Side-chain replacements in a nanobody designed against Methanosarcina RelE

The target is RelE from Methanosarcina, the toxin of a toxin-antitoxin addiction module, and the binder is a nanobody of 121 residues.

Target sequence: MTDAYDLIFSDAFISSVKRIQKKDKKLYDSIKHKASEIVNNPYRYKNLRYDMSGLSRVHIGHFVLSFSIDEDTKTVTFEDFEHHDNAY

Starting design: QVQLVESGGGLVQAGGSLRLSCAASGFTQSIVEMAWYRQAPGKEREWVAAIRTSSGSTRYADSVKGRFTISRDNAKNTVYLQMNSLKPEDTAVYYCNVIGRSPGGEIDFYWGQGTQVTVSA

Predicted starting complex, target first:
């Protein structure tokens, strides 16, 4: 089994996930599952970088999970989770 | 069953120190990271510090760098937050957060009930 990347969670991401955990178990479970997939197989997601900040984005329903991958430190940072109308 | 029990909160004067503890028990998953978050009245919960259990590497929010130190005791599955040079702005409920990872790769997030820290001017 390949070692997983380290995880960092922004306060914006945690605030969103905490609110969702209370109100929508299915969406919360989807967020956990996607975060696990990203951390366990980050090379699959690193080519989704589309801006100068280095942020990658994946969709979960109508929402966007934004994250970055630092290959030097083997770290995934989950930056935000928000409705796609607000995320661009 | 999983339990996170925070302790060490209280009332302290500005410039003082407190040491928070969070004891983690009942985990069947590997603990990947232990962290502290805080939530002031009327504000969103914010990240304070984290420690990676495998490497021991630590990370801090800019607002606490140089004042707070996160550490852990692997034998007891306990994480600590040493808070020095406390300011009234540090007043908040402090929450322990633990990230667990199953052998199948699933990640779970666990939260404690929180401990109140109040820093008087």
């Amino acid at each position: 089994m390949t070692d997983a990347y380290d995880l960092i969670f922004s306060d914006a991401f945690i605030s969103s996930v905490k609110r969702i955990q209370k109100k929508d178990k299915k969406l919360y479970d989807s967020i956990k599952h996607k975060a696990s997939e990203i951390v366990n197989n980050p090379y699959r997601y690193k080519n989704l970088r589309y801006d100068m900040s280095g942020l990658s984005r994946v969709h979960i329903g109508h929402f966007v999970l934004s994250f970055s991958i630092d290959e030097d430190t083997k770290t995934v940072t989950f930056e935000d989770f928000e409705h796609h109308d607000n995320a661009y | 069953q999983v339990q996170l029990v925070e302790s060490g909160g209280g009332l302290v004067q500005a410039g003082g120190s407190l040491r928070l503890s969070c004891a983690a028990s009942g985990f069947t998953q590997s603990i990947v990271e232990m962290a502290w978050y805080r939530q002031a009245p009327g504000k969103e919960r914010e990240w304070v510090a984290a420690i990676r259990t495998s490497s021991g590497s630590t990370r801090y929010a800019d607002s606490v760098k140089g004042r707070f130190t996160i550490s852990r005791d692997n034998a007891k599955n306990t994480v600590y937050l040493q808070m020095n040079s406390l300011k009234p702005e540090d007043t908040a409920v402090y929450y322990c957060n633990v990230i667990g990872r199953s052998p199948g790769g699933e990640i779970d997030f666990y939260w404690g009930q929180g401990t109140q820290v109040t820093v008087s001017a």

The site considered here comprises strand residues D6 to F9, K74 and T75, helical residues between D11 and I14 and between K32 and N40, and the loop residues A4 and T73. Numbering is sequential along each chain and follows no antibody scheme. All structures and binding outcomes are computed, and none is measured. Every replacement is in the binder, and each mutant is made from and compared with the working design, meaning the best one so far.

(1) With I107L, predicted binding rises sharply. The starting design has no reliable modelled placement, whereas in the mutant L107, in CDR3, rests against target S36 and V39 and hydrogen-bonds to S36 through its backbone. Leucine branches farther from the backbone than isoleucine does, which may let the loop settle against this helix. The mutant becomes the working design.

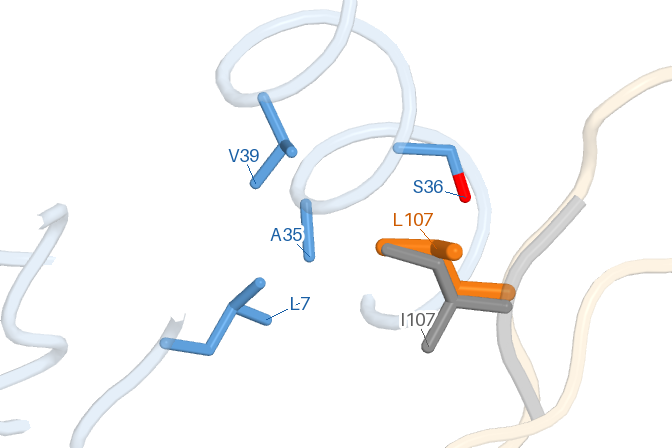
The I107L replacement beside target L7, A35, S36 and V39, with the old side chain in gray, the new one in orange and target residues in blue. Throughout, dashed lines are the polar contacts of just the one model drawn; the text goes by what most predictions agree on, which may be fewer bonds.

(2) For G105L, the direction of predicted binding is steeply downward. The backbone of G105, in CDR3, forms a hydrogen bond to target N40; leucine loses this bond and touches target M1 instead. Glycine may permit a loop shape that a bulky residue disfavors. G105 is retained.

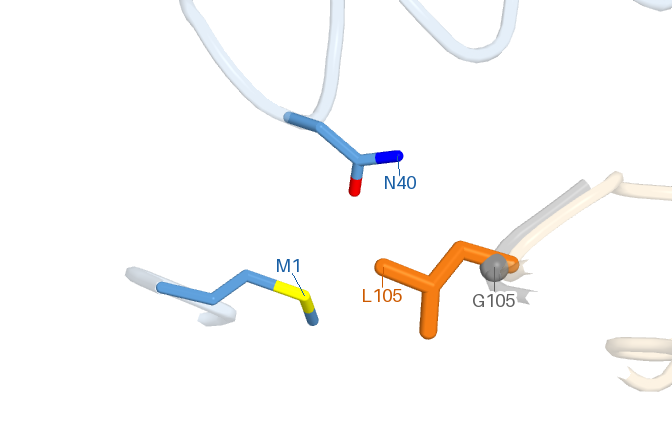
The G105L replacement with target M1 and N40.

(3) Carrying G104A+F109W, the binder is expected to bind the target more readily. Both positions lie in CDR3, and 104 has no persistent target contact as either residue. W109 keeps the contacts of phenylalanine with target F9, K32 and A35 and adds F13, as suits a larger ring on a mostly nonpolar patch. Binder L107 also reaches target L7, while the salt bridge from framework R45 to target D11 disappears. Tryptophan is a plausible source of the gain, but neither replacement is tested alone. Both enter the working design.

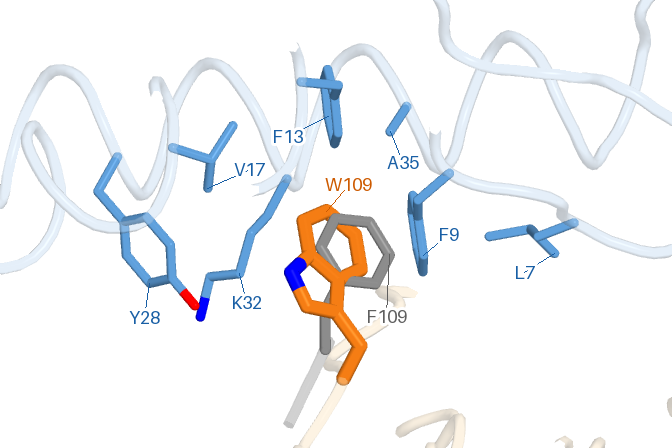
The F109W replacement among target L7, F9, F13, V17, Y28, K32 and A35.

(4) The I99M mutant binds much worse in the model. Methionine at this CDR3 position touches target L7 and F9, just as isoleucine does, but the surroundings change. E33 of CDR1 loses its contact with target D6 and its hydrogen bond to the L7 backbone, and binder R45 loses its backbone hydrogen bond to target D11. The stiffer, branched isoleucine may hold the binder in better register with the strand, and it stays.

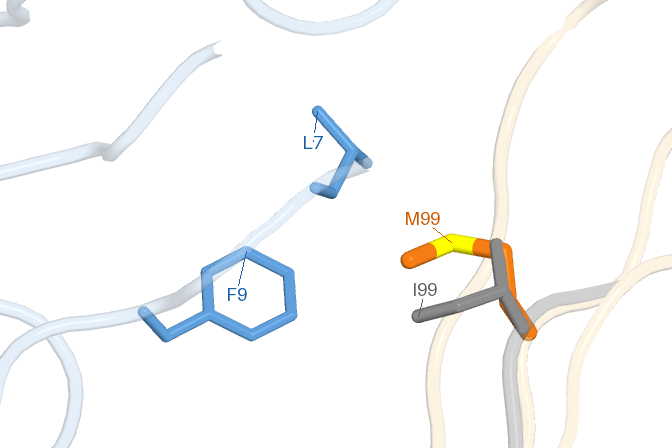
The I99M replacement beside target L7 and F9.

(5) N97L+W109F is predicted to bind far more weakly than the working design, and the complex can no longer be placed with confidence. Beforehand, N97 at the base of CDR3 only grazes target F9, while W109 lies against F9, F13, K32 and A35. The mutant shrinks that ring and removes a polar side chain, and the two effects cannot be separated. Neither replacement is kept.

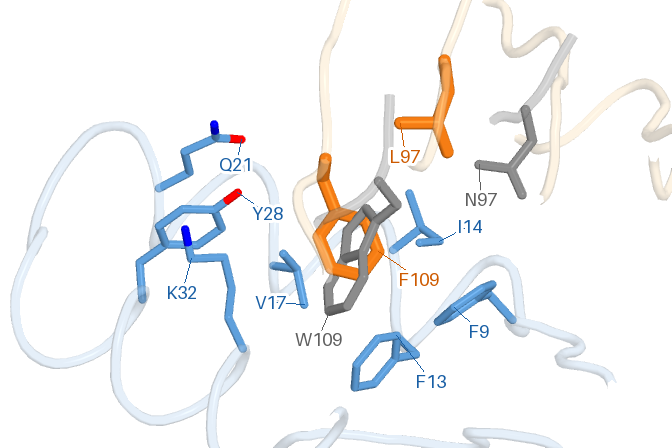
The N97L+W109F replacements near target F9, F13, I14, V17, Q21, Y28 and K32.

(6) With the reversion L107I, predicted binding drops sharply. Isoleucine keeps the contacts with target L7 and S36, including the backbone hydrogen bond, but trades V39 for F9 and A35. The binder shifts, so that its W109 reaches target V17 and Y28 and its E33 leaves target D6 and L7. Together with the first mutant, this suggests that branching next to the backbone fits poorly here. The working design keeps leucine.

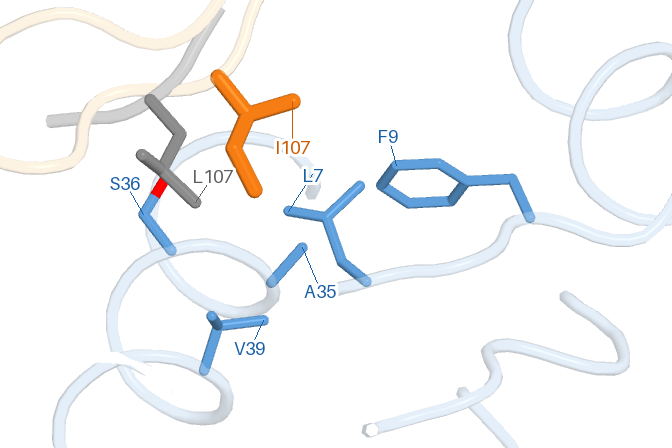
The L107I replacement with target L7, F9, A35, S36 and V39.

(7) For L107Y, the computed trend in binding is upward. Tyrosine touches the same target residues as leucine, L7, S36 and V39, and preserves the backbone hydrogen bond to S36. Its broad ring may cover this surface more fully, although the contacts alone do not explain the gain. Y107 joins the working design.

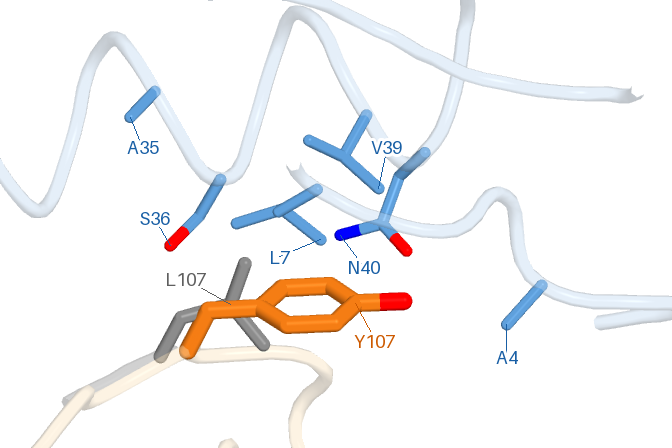
The L107Y replacement among target A4, L7, A35, S36, V39 and N40.

(8) Carrying I99L, the binder is expected to bind much less readily. In the working design I99 now rests on target F9, whereas leucine touches L7 instead. Binder Y107 loses its own contact with L7, and the backbone hydrogen bond from binder R45 to target D11 is lost, as it is with methionine. Shape therefore appears to matter beyond hydrophobicity, and I99 remains.

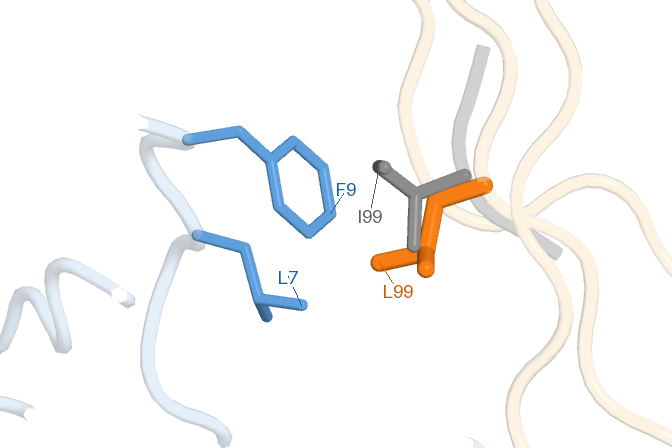
The I99L replacement beside target L7 and F9.

(9) The R59K mutant binds about equally well in the model. Lysine at this CDR2 position preserves the salt bridge that arginine makes with target D6. It also touches target T73 and hydrogen-bonds to its backbone, without evident benefit. Either positive side chain seems adequate, and the working design keeps arginine.

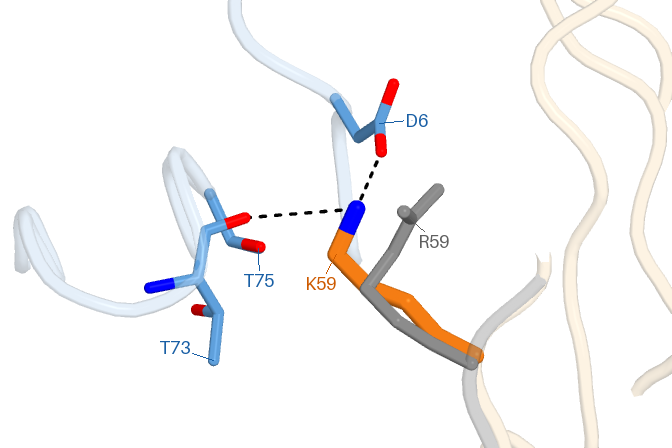
The R59K replacement with target D6, T73 and T75.

(10) W109R is predicted to bind far more weakly than the working design, and yields no dependable binding geometry. Tryptophan here covers target L7, F9, F13, A35 and K32. Arginine probably suffers by bringing a positive charge onto a nonpolar patch, next to a lysine, while giving up the aromatic surface. W109 is retained.

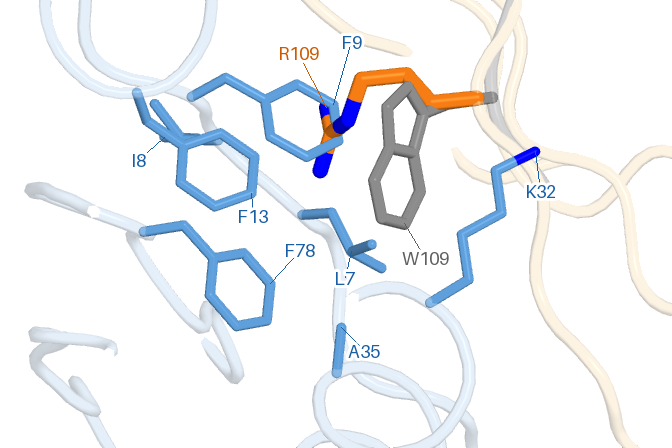
The W109R mutant laid onto the earlier design's pose, with target L7, I8, F9, F13, K32, A35 and F78.

(11) With R101K+D108E, predicted binding holds roughly steady. Both CDR3 replacements conserve charge and contacts: K101 hydrogen-bonds to target N40 as arginine does, and E108 lies against target K32 and forms a salt bridge with it as aspartate does. These polar contacts seem to tolerate modest changes in side-chain length, at least in combination. The pair is not carried forward.

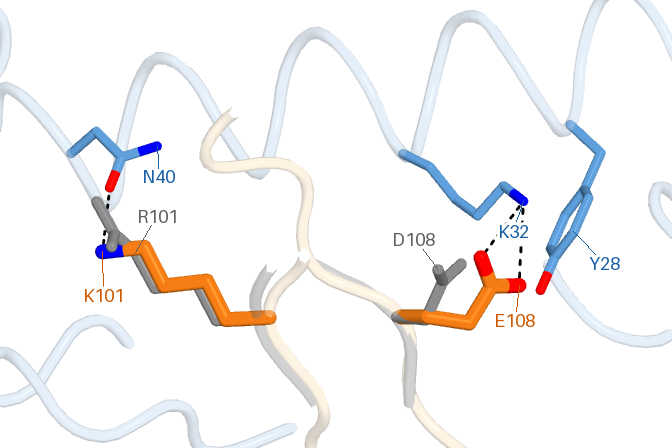
The R101K+D108E replacements near target Y28, K32 and N40.

(12) For R52P, the change in predicted binding is strongly downward. R52, in CDR2, forms a salt bridge with target D6, and the proline mutant has no reliable placement. Proline removes the charge and also constrains the backbone, so lost pairing, a distorted loop or both may be responsible. R52 stays.

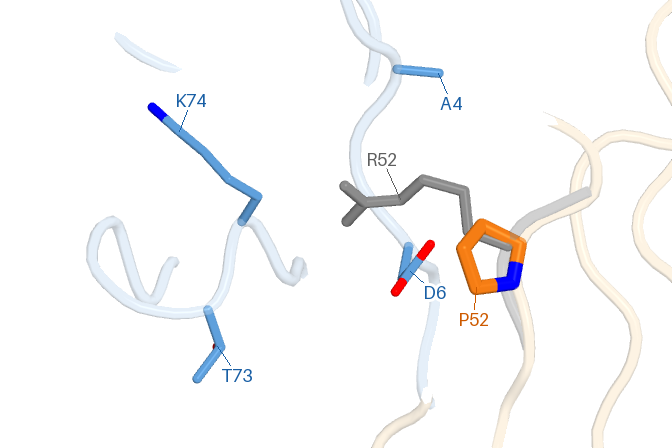
The R52P mutant laid onto the earlier design's pose, with target A4, D6, T73 and K74.

(13) Carrying N97F+G105I, the binder is expected to bind much less readily. F97 rests on target F9, which asparagine only brushes, and I105 keeps the backbone hydrogen bond to target N40. However, binder I99 moves from target F9 to L7, and binder R45 loses its contact and backbone hydrogen bond with target D11. The new ring may crowd I99, or bulk at 105 may strain the loop; the pair cannot distinguish these explanations. Both replacements are discarded.

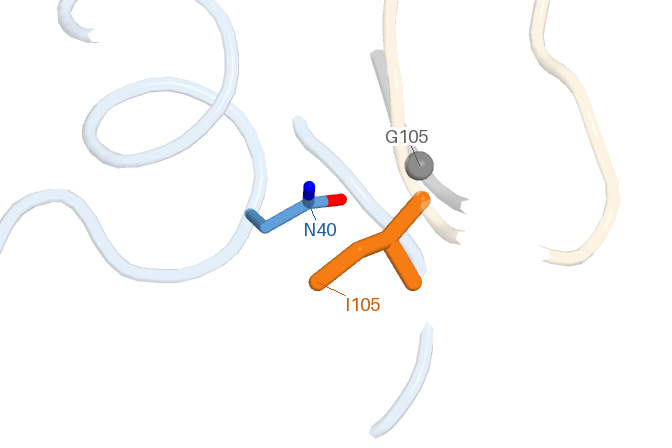
The G105I replacement beside target N40.

(14) The R59G mutant binds much worse in the model, which finds no convincing arrangement of the complex. Glycine has no side chain with which to reproduce the salt bridge to target D6. Since lysine is tolerated, the loss of positive charge is a likely cause, though added flexibility may contribute. R59 is kept.

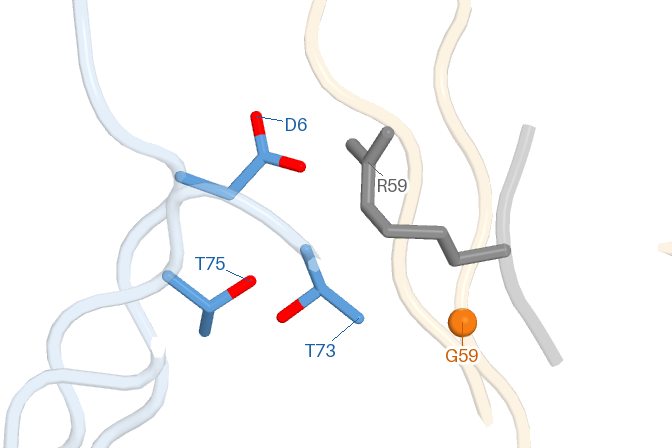
The R59G replacement with target D6, T73 and T75.

(15) N97P is predicted to bind far more weakly than the working design. The faint contact with target F9 vanishes, and framework W111 also loses F9. Binder I99 gains contact with target L7 and binder R52 lies against target D6, while binder R45 approaches the like-charged target K18. These scattered changes suggest that asparagine supports the base of CDR3, a role that would also fit the losses in the earlier paired mutants at 97. N97 remains.

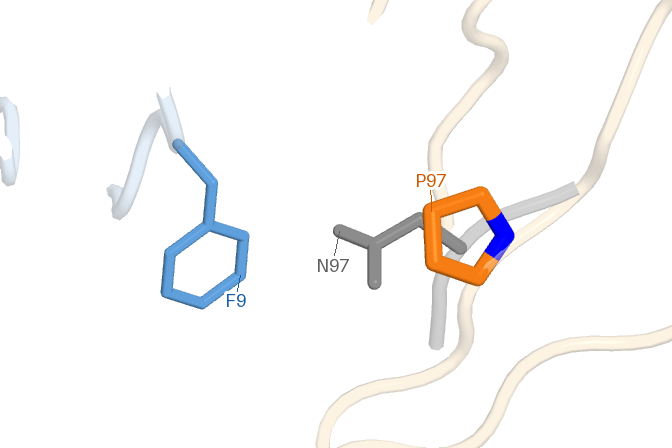
The N97P replacement beside target F9.

(16) With R59F, predicted binding falls sharply, and the placement of the binder becomes uncertain. Phenylalanine supplies bulk but cannot form the salt bridge with target D6. Comparison with lysine and glycine points to charge, more than size, as the requirement at 59. The working design is unchanged.

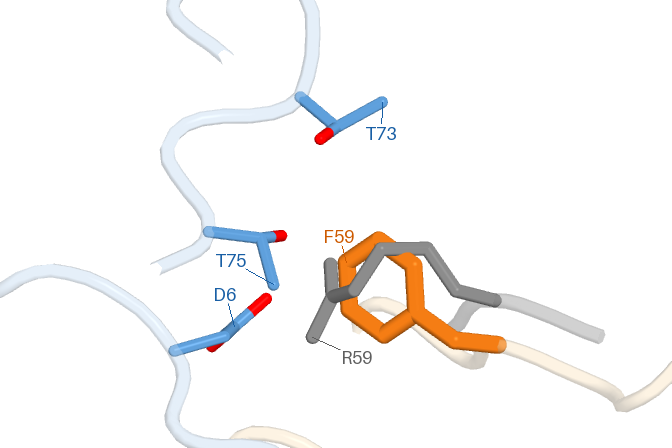
The R59F replacement with target D6, T73 and T75.

The best design overall is mutant 7, which differs from the start by G104A+I107Y+F109W. Its modelled interface is confident, and its predicted binding is far better than that of the starting design.

Final design: QVQLVESGGGLVQAGGSLRLSCAASGFTQSIVEMAWYRQAPGKEREWVAAIRTSSGSTRYADSVKGRFTISRDNAKNTVYLQMNSLKPEDTAVYYCNVIGRSPAGEYDWYWGQGTQVTVSA

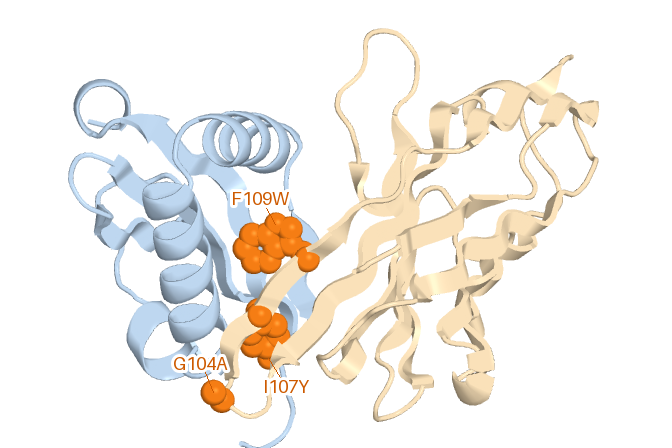
The whole final complex, with the target in pale blue, the binder in pale orange and side chains that differ from the start as orange spheres.

The predictions favor a binder that covers the nonpolar surface between the target's first strand and neighboring helices. Binder position 109 suits tryptophan, spanning target L7, F9, F13, K32 and A35, while 107 suits tyrosine, or less well leucine, against L7, S36 and V39. Position 99 prefers isoleucine on target F9, which framework Y37 and W111 also touch. Binder E33 and Y37 hydrogen-bond to the backbone of the target strand, and binder W47 and R45 lie against target I8 and D11 respectively, although none of these is varied.

Around this core, the predictions favor a positive side chain at binder 59 and retention of R52, both facing target D6. An acidic residue at 108 pairs with target K32, and arginine or lysine at 101 hydrogen-bonds to target N40. Asparagine at 97 and glycine at 105 are best left in place. The computed results argue against isoleucine at 107, arginine at 109, leucine or methionine at 99, uncharged residues at 59, bulk at 105, and proline at 52 or 97.